Client: What surface does this nanobody cover on its target, a nuclear transport factor 2 family protein from Alteromonadales?

Target: MTNLNTHENDVKQTIERLIQTASHYDLDALDKIYHDQMEVVMVDPSGQVHTADKISFKEMIQARKDEDAPMNTWVQFHHIQANAENGLVVLSRKNNLAGQDMLLNLSIDLKFEDQRWQVIREVIFLHPEIS

Starting nanobody: QVQLVESGGGLVQAGGSLRLSCAASGYTSRINSAGWFRQAPGKEREGVAAMDDFFGFTLYADSVKGRFTISRDKGKNTVYLQMDSLKPEDTATYYCAASVSTRHHGPSLHWGQGTQVTVSS

Computed backbone of the complex, before any changes:
């Protein structure tokens, strides 16, 4: 059971909207959720670090825009903390890499700017779910 | 319709090498990610190697790390598995899988029919 303040509820709803927006390849909505200075830091299972910025993410999503294949929308929230200006969300997601089930653990930083919550950083740890 | 076709399997002695190929046929615009899996009789299918196109990383099962290498030919929509220092326990049917996009359809996961690899002692 989670007792969220108003800001934490707004941040959670923003992340839920992000997940749904990404699953439908809605580039205009994603552009409003991702801060212009957003960065992604991904740590692969070998411990190597990979980075991307908003432009790189938009290019990836643009390349898939005319596609209707479902994306996994499963999410488990672990921690939500926010005040009027900053938010932190820790969650898990699942994905599939060419048949290999993957568990993603994410730390997501948000900033309240321009009267909306925007994602400024995602740190992603990838782990295969070998079975 | 997209089809994945494996080739390069066969019989080889322990310590030998094989290279498996996985070619995408049909109207393939790109391979977004690819992987190799194997299944020995009486065992569950297990992941062997995978590669991601966006971040460019590769994954390997611990049992094959250092001996197997996944790669791709960007120009031919073909994925390879180089298998060196083969052991009898590598004997299995090997399957490729790939997330493939076409001009008209987004990413979808496809599997090949499998190719047999047998390593004799």

Consultant: It covers strands, a helix and adjoining loops, mixing hydrophobic and charged side chains. The structures and binding outcomes here are all computed, with no measured affinities behind them. Numbering is sequential along each chain, not by an antibody scheme. Mutations are always in the nanobody, and the parent is the best design so far.

Client: What about valine in place of Gly106, which grazes the target's Glu67 and Ala69 from CDR3?

Consultant: Predicted binding is essentially unchanged, so the parent stays. Valine reaches the target's Asp66, apparently to little benefit.

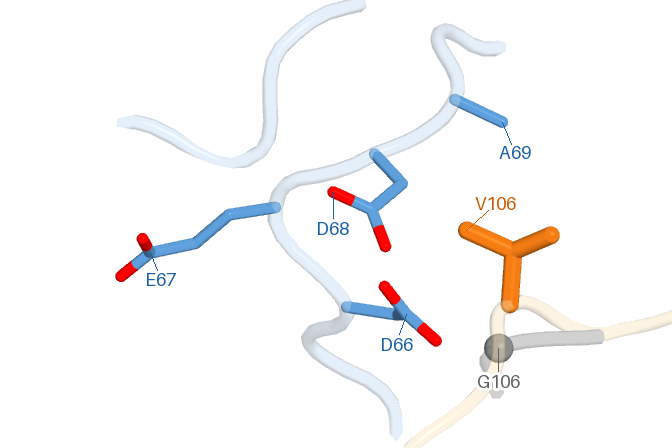
Valine in place of Gly106 near target Asp66 and Glu67, with the old side chain gray, the new one orange and target residues blue. In every panel, a dashed line is a polar contact in that particular model; the discussion ignores those that don't recur across predictions.

Client: And isoleucine in place of Asp52, in CDR2 against the target's Leu97?

Consultant: It scores far below the parent, with no reliable pose. A hydrophobic neighbor evidently does not guarantee that a hydrophobic replacement fits.

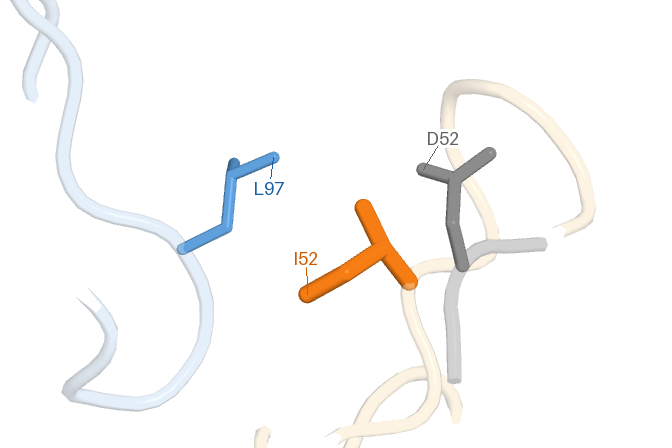
Isoleucine in place of Asp52, with target Leu97.

Client: Tyrosine in place of Leu109, which rests on the target's Ala98 and Gly99?

Consultant: Predicted binding is sharply reduced, and the placement becomes uncertain. The ring may be too bulky beside that loop.

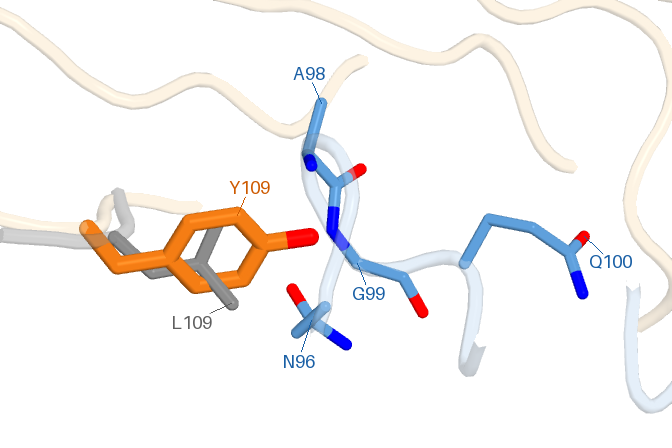
Tyrosine in place of Leu109, overlaid on the parent's pose near target Ala98 and Gly99.

Client: Take leucine in place of Ser33 and isoleucine in place of Leu59. The CDR1 serine touches target Leu97 and hydrogen-bonds to the Ala98 backbone; Leu59 meets target Pro45 and Met102.

Consultant: The model finds this candidate much less likely to bind and cannot place it confidently. Losing the hydrogen bond could matter, but neither mutation is isolated.

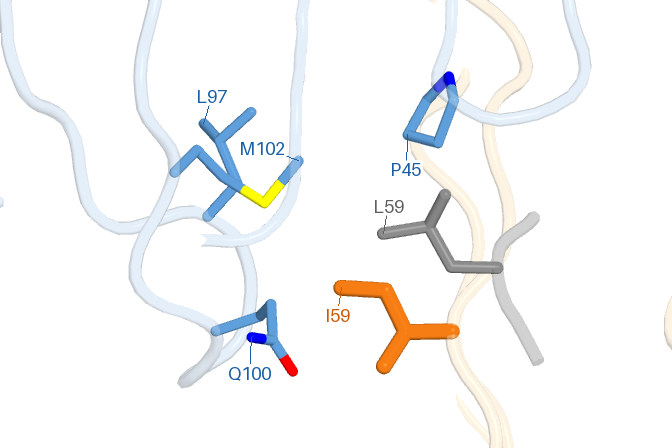
Isoleucine in place of Leu59, with target Pro45 and Met102.

Client: How about tyrosine in place of Asp52, leucine in place of Phe55 and leucine in place of Gly106? Phe55 lies against target Val40, Met42 and His50, with a backbone hydrogen bond to the last.

Consultant: These are expected to hurt badly, and no dependable pose emerges. Removing Asp52 is again suspect, though the smaller residue at 55 may contribute.

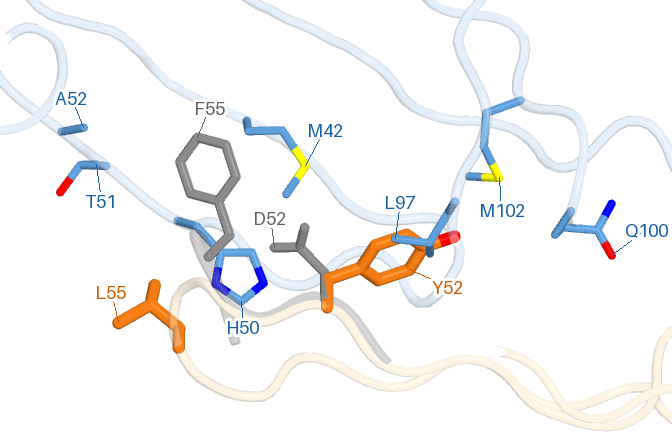
Leucine in place of Phe55 and tyrosine in place of Asp52, overlaid on the parent's pose near target Met42, His50 and Leu97.

Client: Aspartate in place of Ser33, plus proline in place of Thr58, which has no lasting target contact?

Consultant: The pair scores far below the parent, without a settled pose. Proline might distort the CDR2 backbone, but either mutation could be responsible.

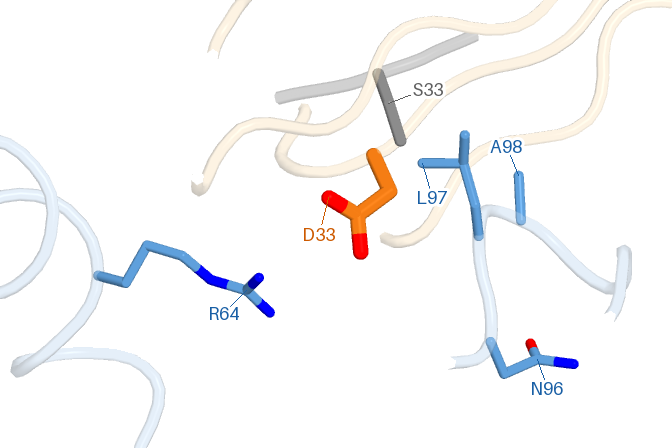
Aspartate in place of Ser33, with target Arg64, Leu97 and Ala98.

Client: Proline in place of Thr58 again, with phenylalanine in place of Leu109 beside the target's Ala98 loop?

Consultant: Predicted binding drops steeply, and the pose is unreliable. Both the proline and a ring at 109 have appeared in poor candidates, so blame stays unresolved.

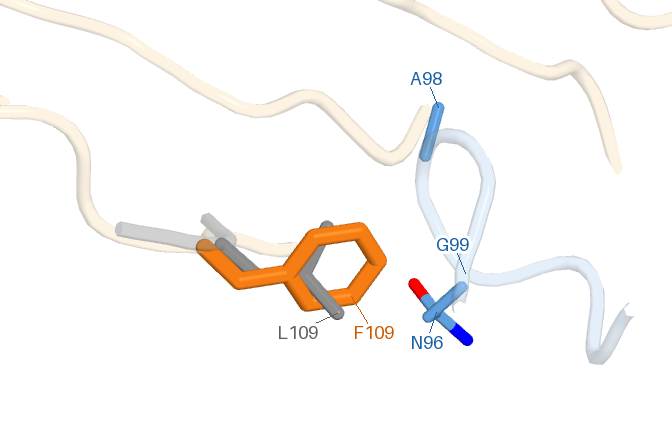
Phenylalanine in place of Leu109, overlaid on the parent's pose near target Ala98 and Gly99.

Client: Consider tyrosine in place of Phe57, serine in place of Leu59 and proline in place of Ala97. Our Phe57 contacts target Met42, Asp44, His50, Leu97 and Leu126; our Ala97 just brushes target Ala98.

Consultant: The modelled interaction gets much weaker, with no trustworthy placement. Serine may give up hydrophobic contact with target Pro45 and Met102, though it is not tested alone.

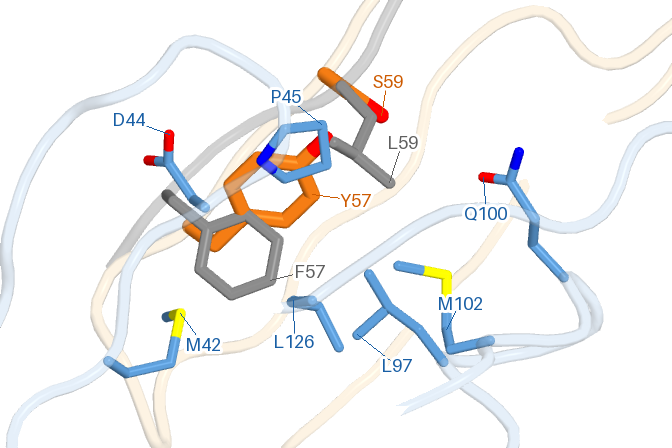
Tyrosine in place of Phe57 and serine in place of Leu59, with target Met42, Pro45 and Met102.

Client: What of aspartate in place of Ser33, beside target Leu97, with tryptophan in place of Phe55, over target Val40, Met42 and His50?

Consultant: Predicted binding is greatly improved, and this becomes the parent. Asp33 forms a salt bridge with target Arg64. Trp55 keeps those three neighbors and adds the target's helical Phe57 and Met60. Charge pairing and wider hydrophobic coverage plausibly both help. This also points to the proline as the problem in the earlier Asp33 candidate.

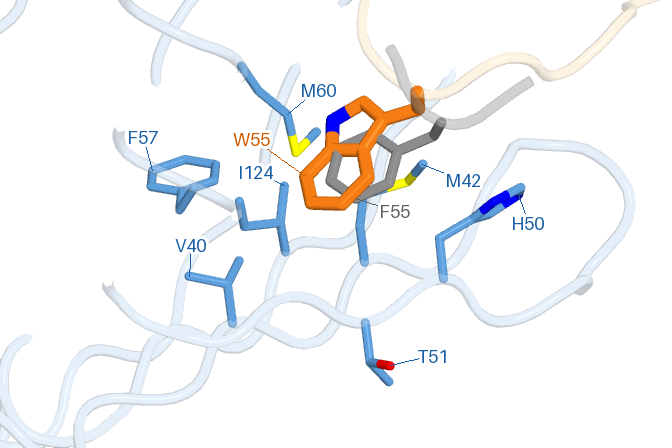
Tryptophan in place of Phe55, with target Val40, Met42, His50, Phe57 and Met60.

Client: Leucine in place of our Phe57, which now touches target Met42, Asp44, Pro45, Leu97 and Leu126?

Consultant: It scores below the parent. Leucine meets target Met42, Asp44 and His50 but loses the other three, perhaps leaving hydrophobic surface uncovered.

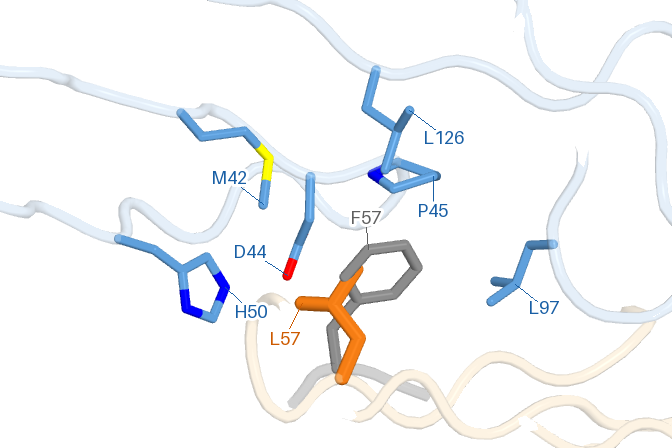
Leucine in place of Phe57, with target Met42, Asp44, His50 and Leu97.

Client: Arginine in place of Asp33, the partner of target Arg64, and serine in place of Gly106, now skimming target Asp66?

Consultant: That is expected to hurt. Arg33 pairs with target Asp68 and hydrogen-bonds to the Asn96 backbone, but sits near Arg64, where repulsion may outweigh those gains. Ser106 makes no consistent contact. The parent stays.

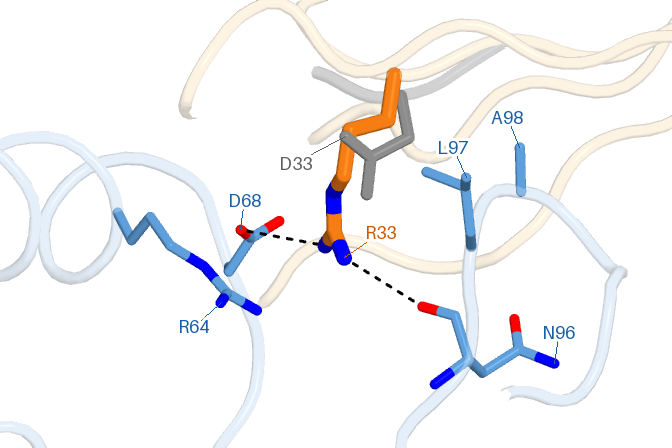
Arginine in place of Asp33, with target Arg64, Asp68 and Asn96.

Client: Leucine in place of Ala50, isoleucine in place of Phe57 and phenylalanine in place of Leu59? The first two both touch target Leu97, while Leu59 contacts target Pro45, Met102 and Pro128.

Consultant: This candidate is more likely to bind, by the model, and all three mutations carry forward. Leu50 meets target Leu97 and Gln100, Ile57 only Asp44 and His50, and Phe59 meets Pro45, Leu97 and Met102. The larger residues may cover what shrinking 57 exposes, compensation the lone leucine lacked.

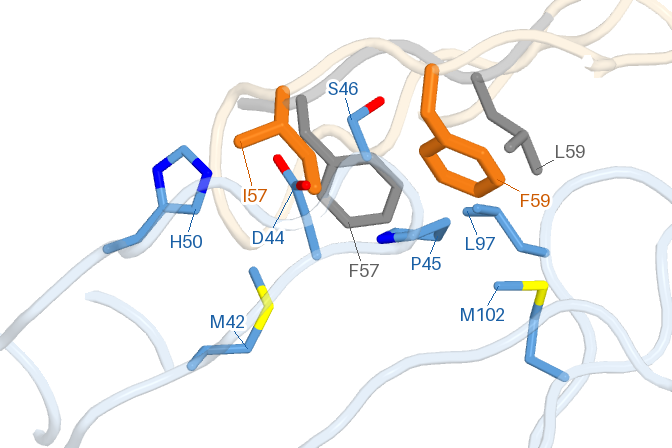
Isoleucine in place of Phe57 and phenylalanine in place of Leu59, with target Asp44, Pro45, His50, Leu97 and Met102.

Client: Threonine in place of Asp33, which contacts target Arg64 and Leu97?

Consultant: Predicted binding is heavily reduced. Threonine touches only target Ala98, our Phe54 loses target Phe57 and Ile61, and our Phe59 loses Leu97. This single mutation suggests the salt bridge helps seat the wider interface.

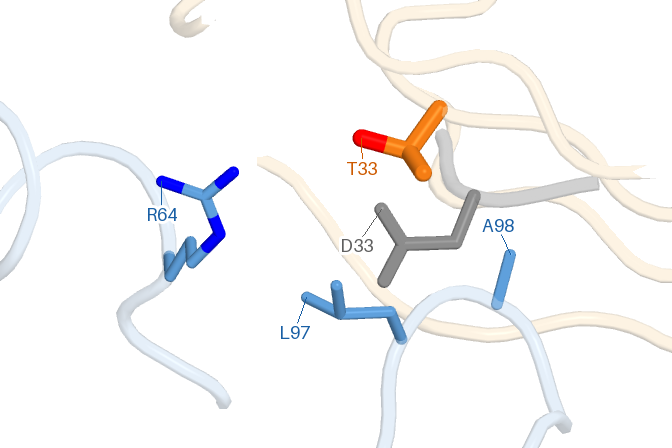
Threonine in place of Asp33, with target Arg64, Leu97 and Ala98.

Client: Glutamate in place of Asp53, glutamate in place of Ile57 and isoleucine in place of Phe59? Asp53 grazes target Arg64; the others adjoin target Asp44 and Pro45, respectively.

Consultant: The modelled interaction weakens greatly, leaving no credible pose. Repulsion from target Asp44 and loss of the ring are both possible causes.

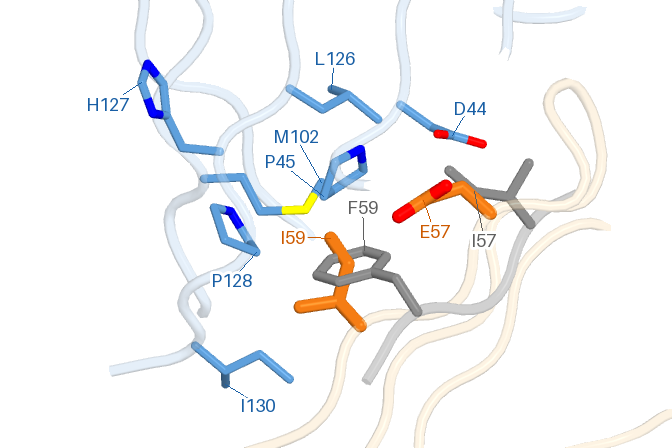
Isoleucine in place of Phe59 and glutamate in place of Ile57, with target Asp44, Pro45 and Met102.

Client: Threonine in place of Ala34, in faint contact with target Ala98?

Consultant: It scores far below the parent. Threonine has no stable target contact, yet our Phe54 and Trp55 shift toward target Ala52, the former losing Ile61 and Arg64, the latter Met60. The effect seems indirect, and contacts alone don't explain it.

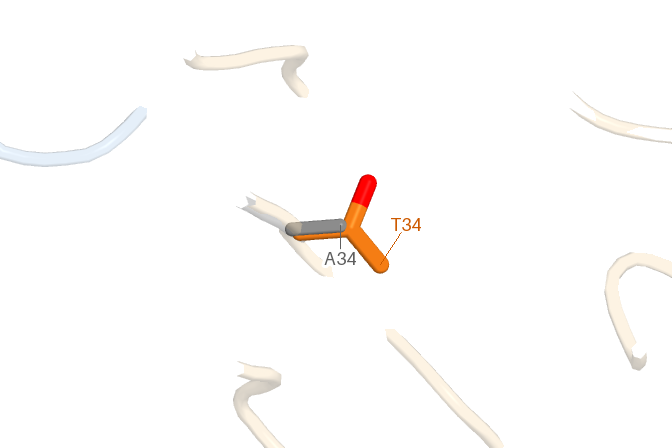
Threonine in place of Ala34, with the parent overlaid on the new pose and no target residue near enough to draw.

Client: Arginine in place of Pro107, which lies against target Glu67?

Consultant: Predicted binding is improved, making this the parent. Arg107 forms a salt bridge with target Asp68 and a backbone-to-backbone hydrogen bond with Glu67. These probably outweigh the like charge of target Arg64, which it also touches.

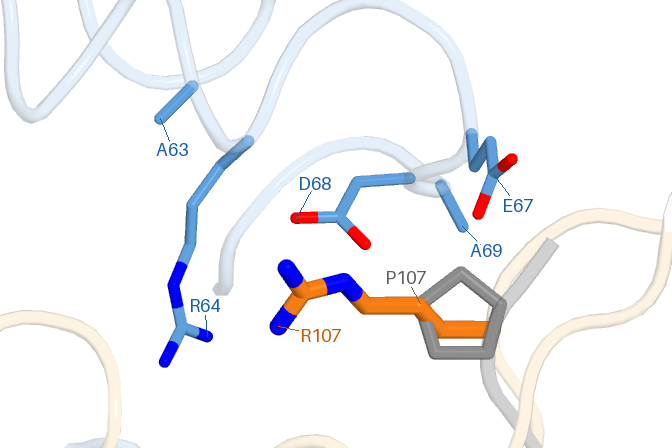
Arginine in place of Pro107, with target Arg64, Glu67 and Asp68.

Client: Glutamate in place of Asp33, proline in place of Ser101 and glutamate in place of Leu109? They currently engage target Arg64, Glu67 and the Ala98 loop, respectively.

Consultant: The model makes binding much less likely. Glu33 lacks the salt bridge despite its charge, and Pro101 loses serine's hydrogen bond. New hydrogen bonds, from Glu109 to the target's Gly99 backbone and from our Asn32 to target Glu67, apparently cannot compensate.

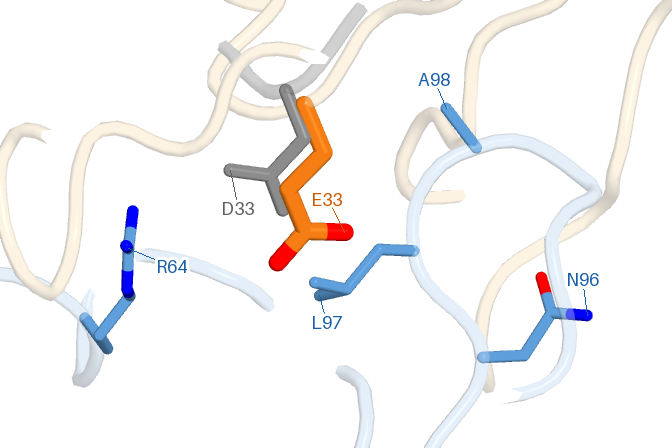
Glutamate in place of Asp33, with target Arg64 and Leu97.

Client: Which design is best overall?

Consultant: The one carrying Asp33, Leu50, Trp55, Ile57, Phe59 and Arg107. It scores far above the start, with a confidently predicted interface.

Final nanobody: QVQLVESGGGLVQAGGSLRLSCAASGYTSRINDAGWFRQAPGKEREGVALMDDFWGITFYADSVKGRFTISRDKGKNTVYLQMDSLKPEDTATYYCAASVSTRHHGRSLHWGQGTQVTVSS

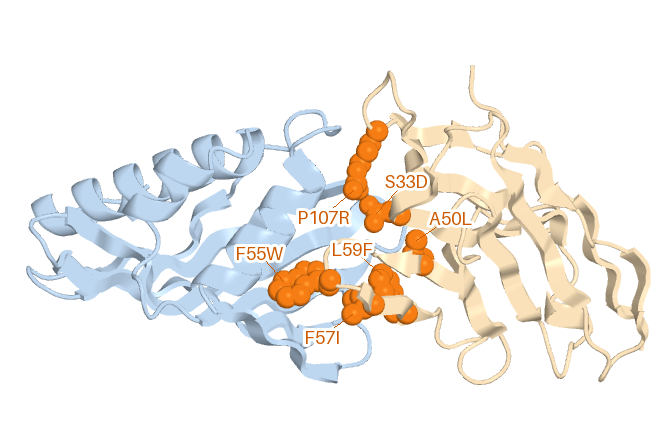
The final complex, with the target pale blue, the nanobody pale orange and mutated side chains as orange spheres.

Client: So what does this target want?

Consultant: The predictions favor hydrophobic coverage bordered by matched charges. Nanobody Phe54 and Trp55 supply rings for the patch around target Met42, Phe57 and Met60. Leu50, Ile57 and Phe59 work as a set across target Asp44, Pro45, Leu97 and Met102, while Leu109 and framework Phe37 and Trp111 cover the Gly99 loop. Aspartates at 33 and 52 both pair with target Arg64 in the final model, and Ser101 and Arg107 engage the acidic Glu67 and Asp68.

They argue against replacing either aspartate, enlarging Ala34, shrinking 57 on its own or putting a ring at 109. Proline at 58 and an acid at 57 also look risky, although both appear only alongside other mutations.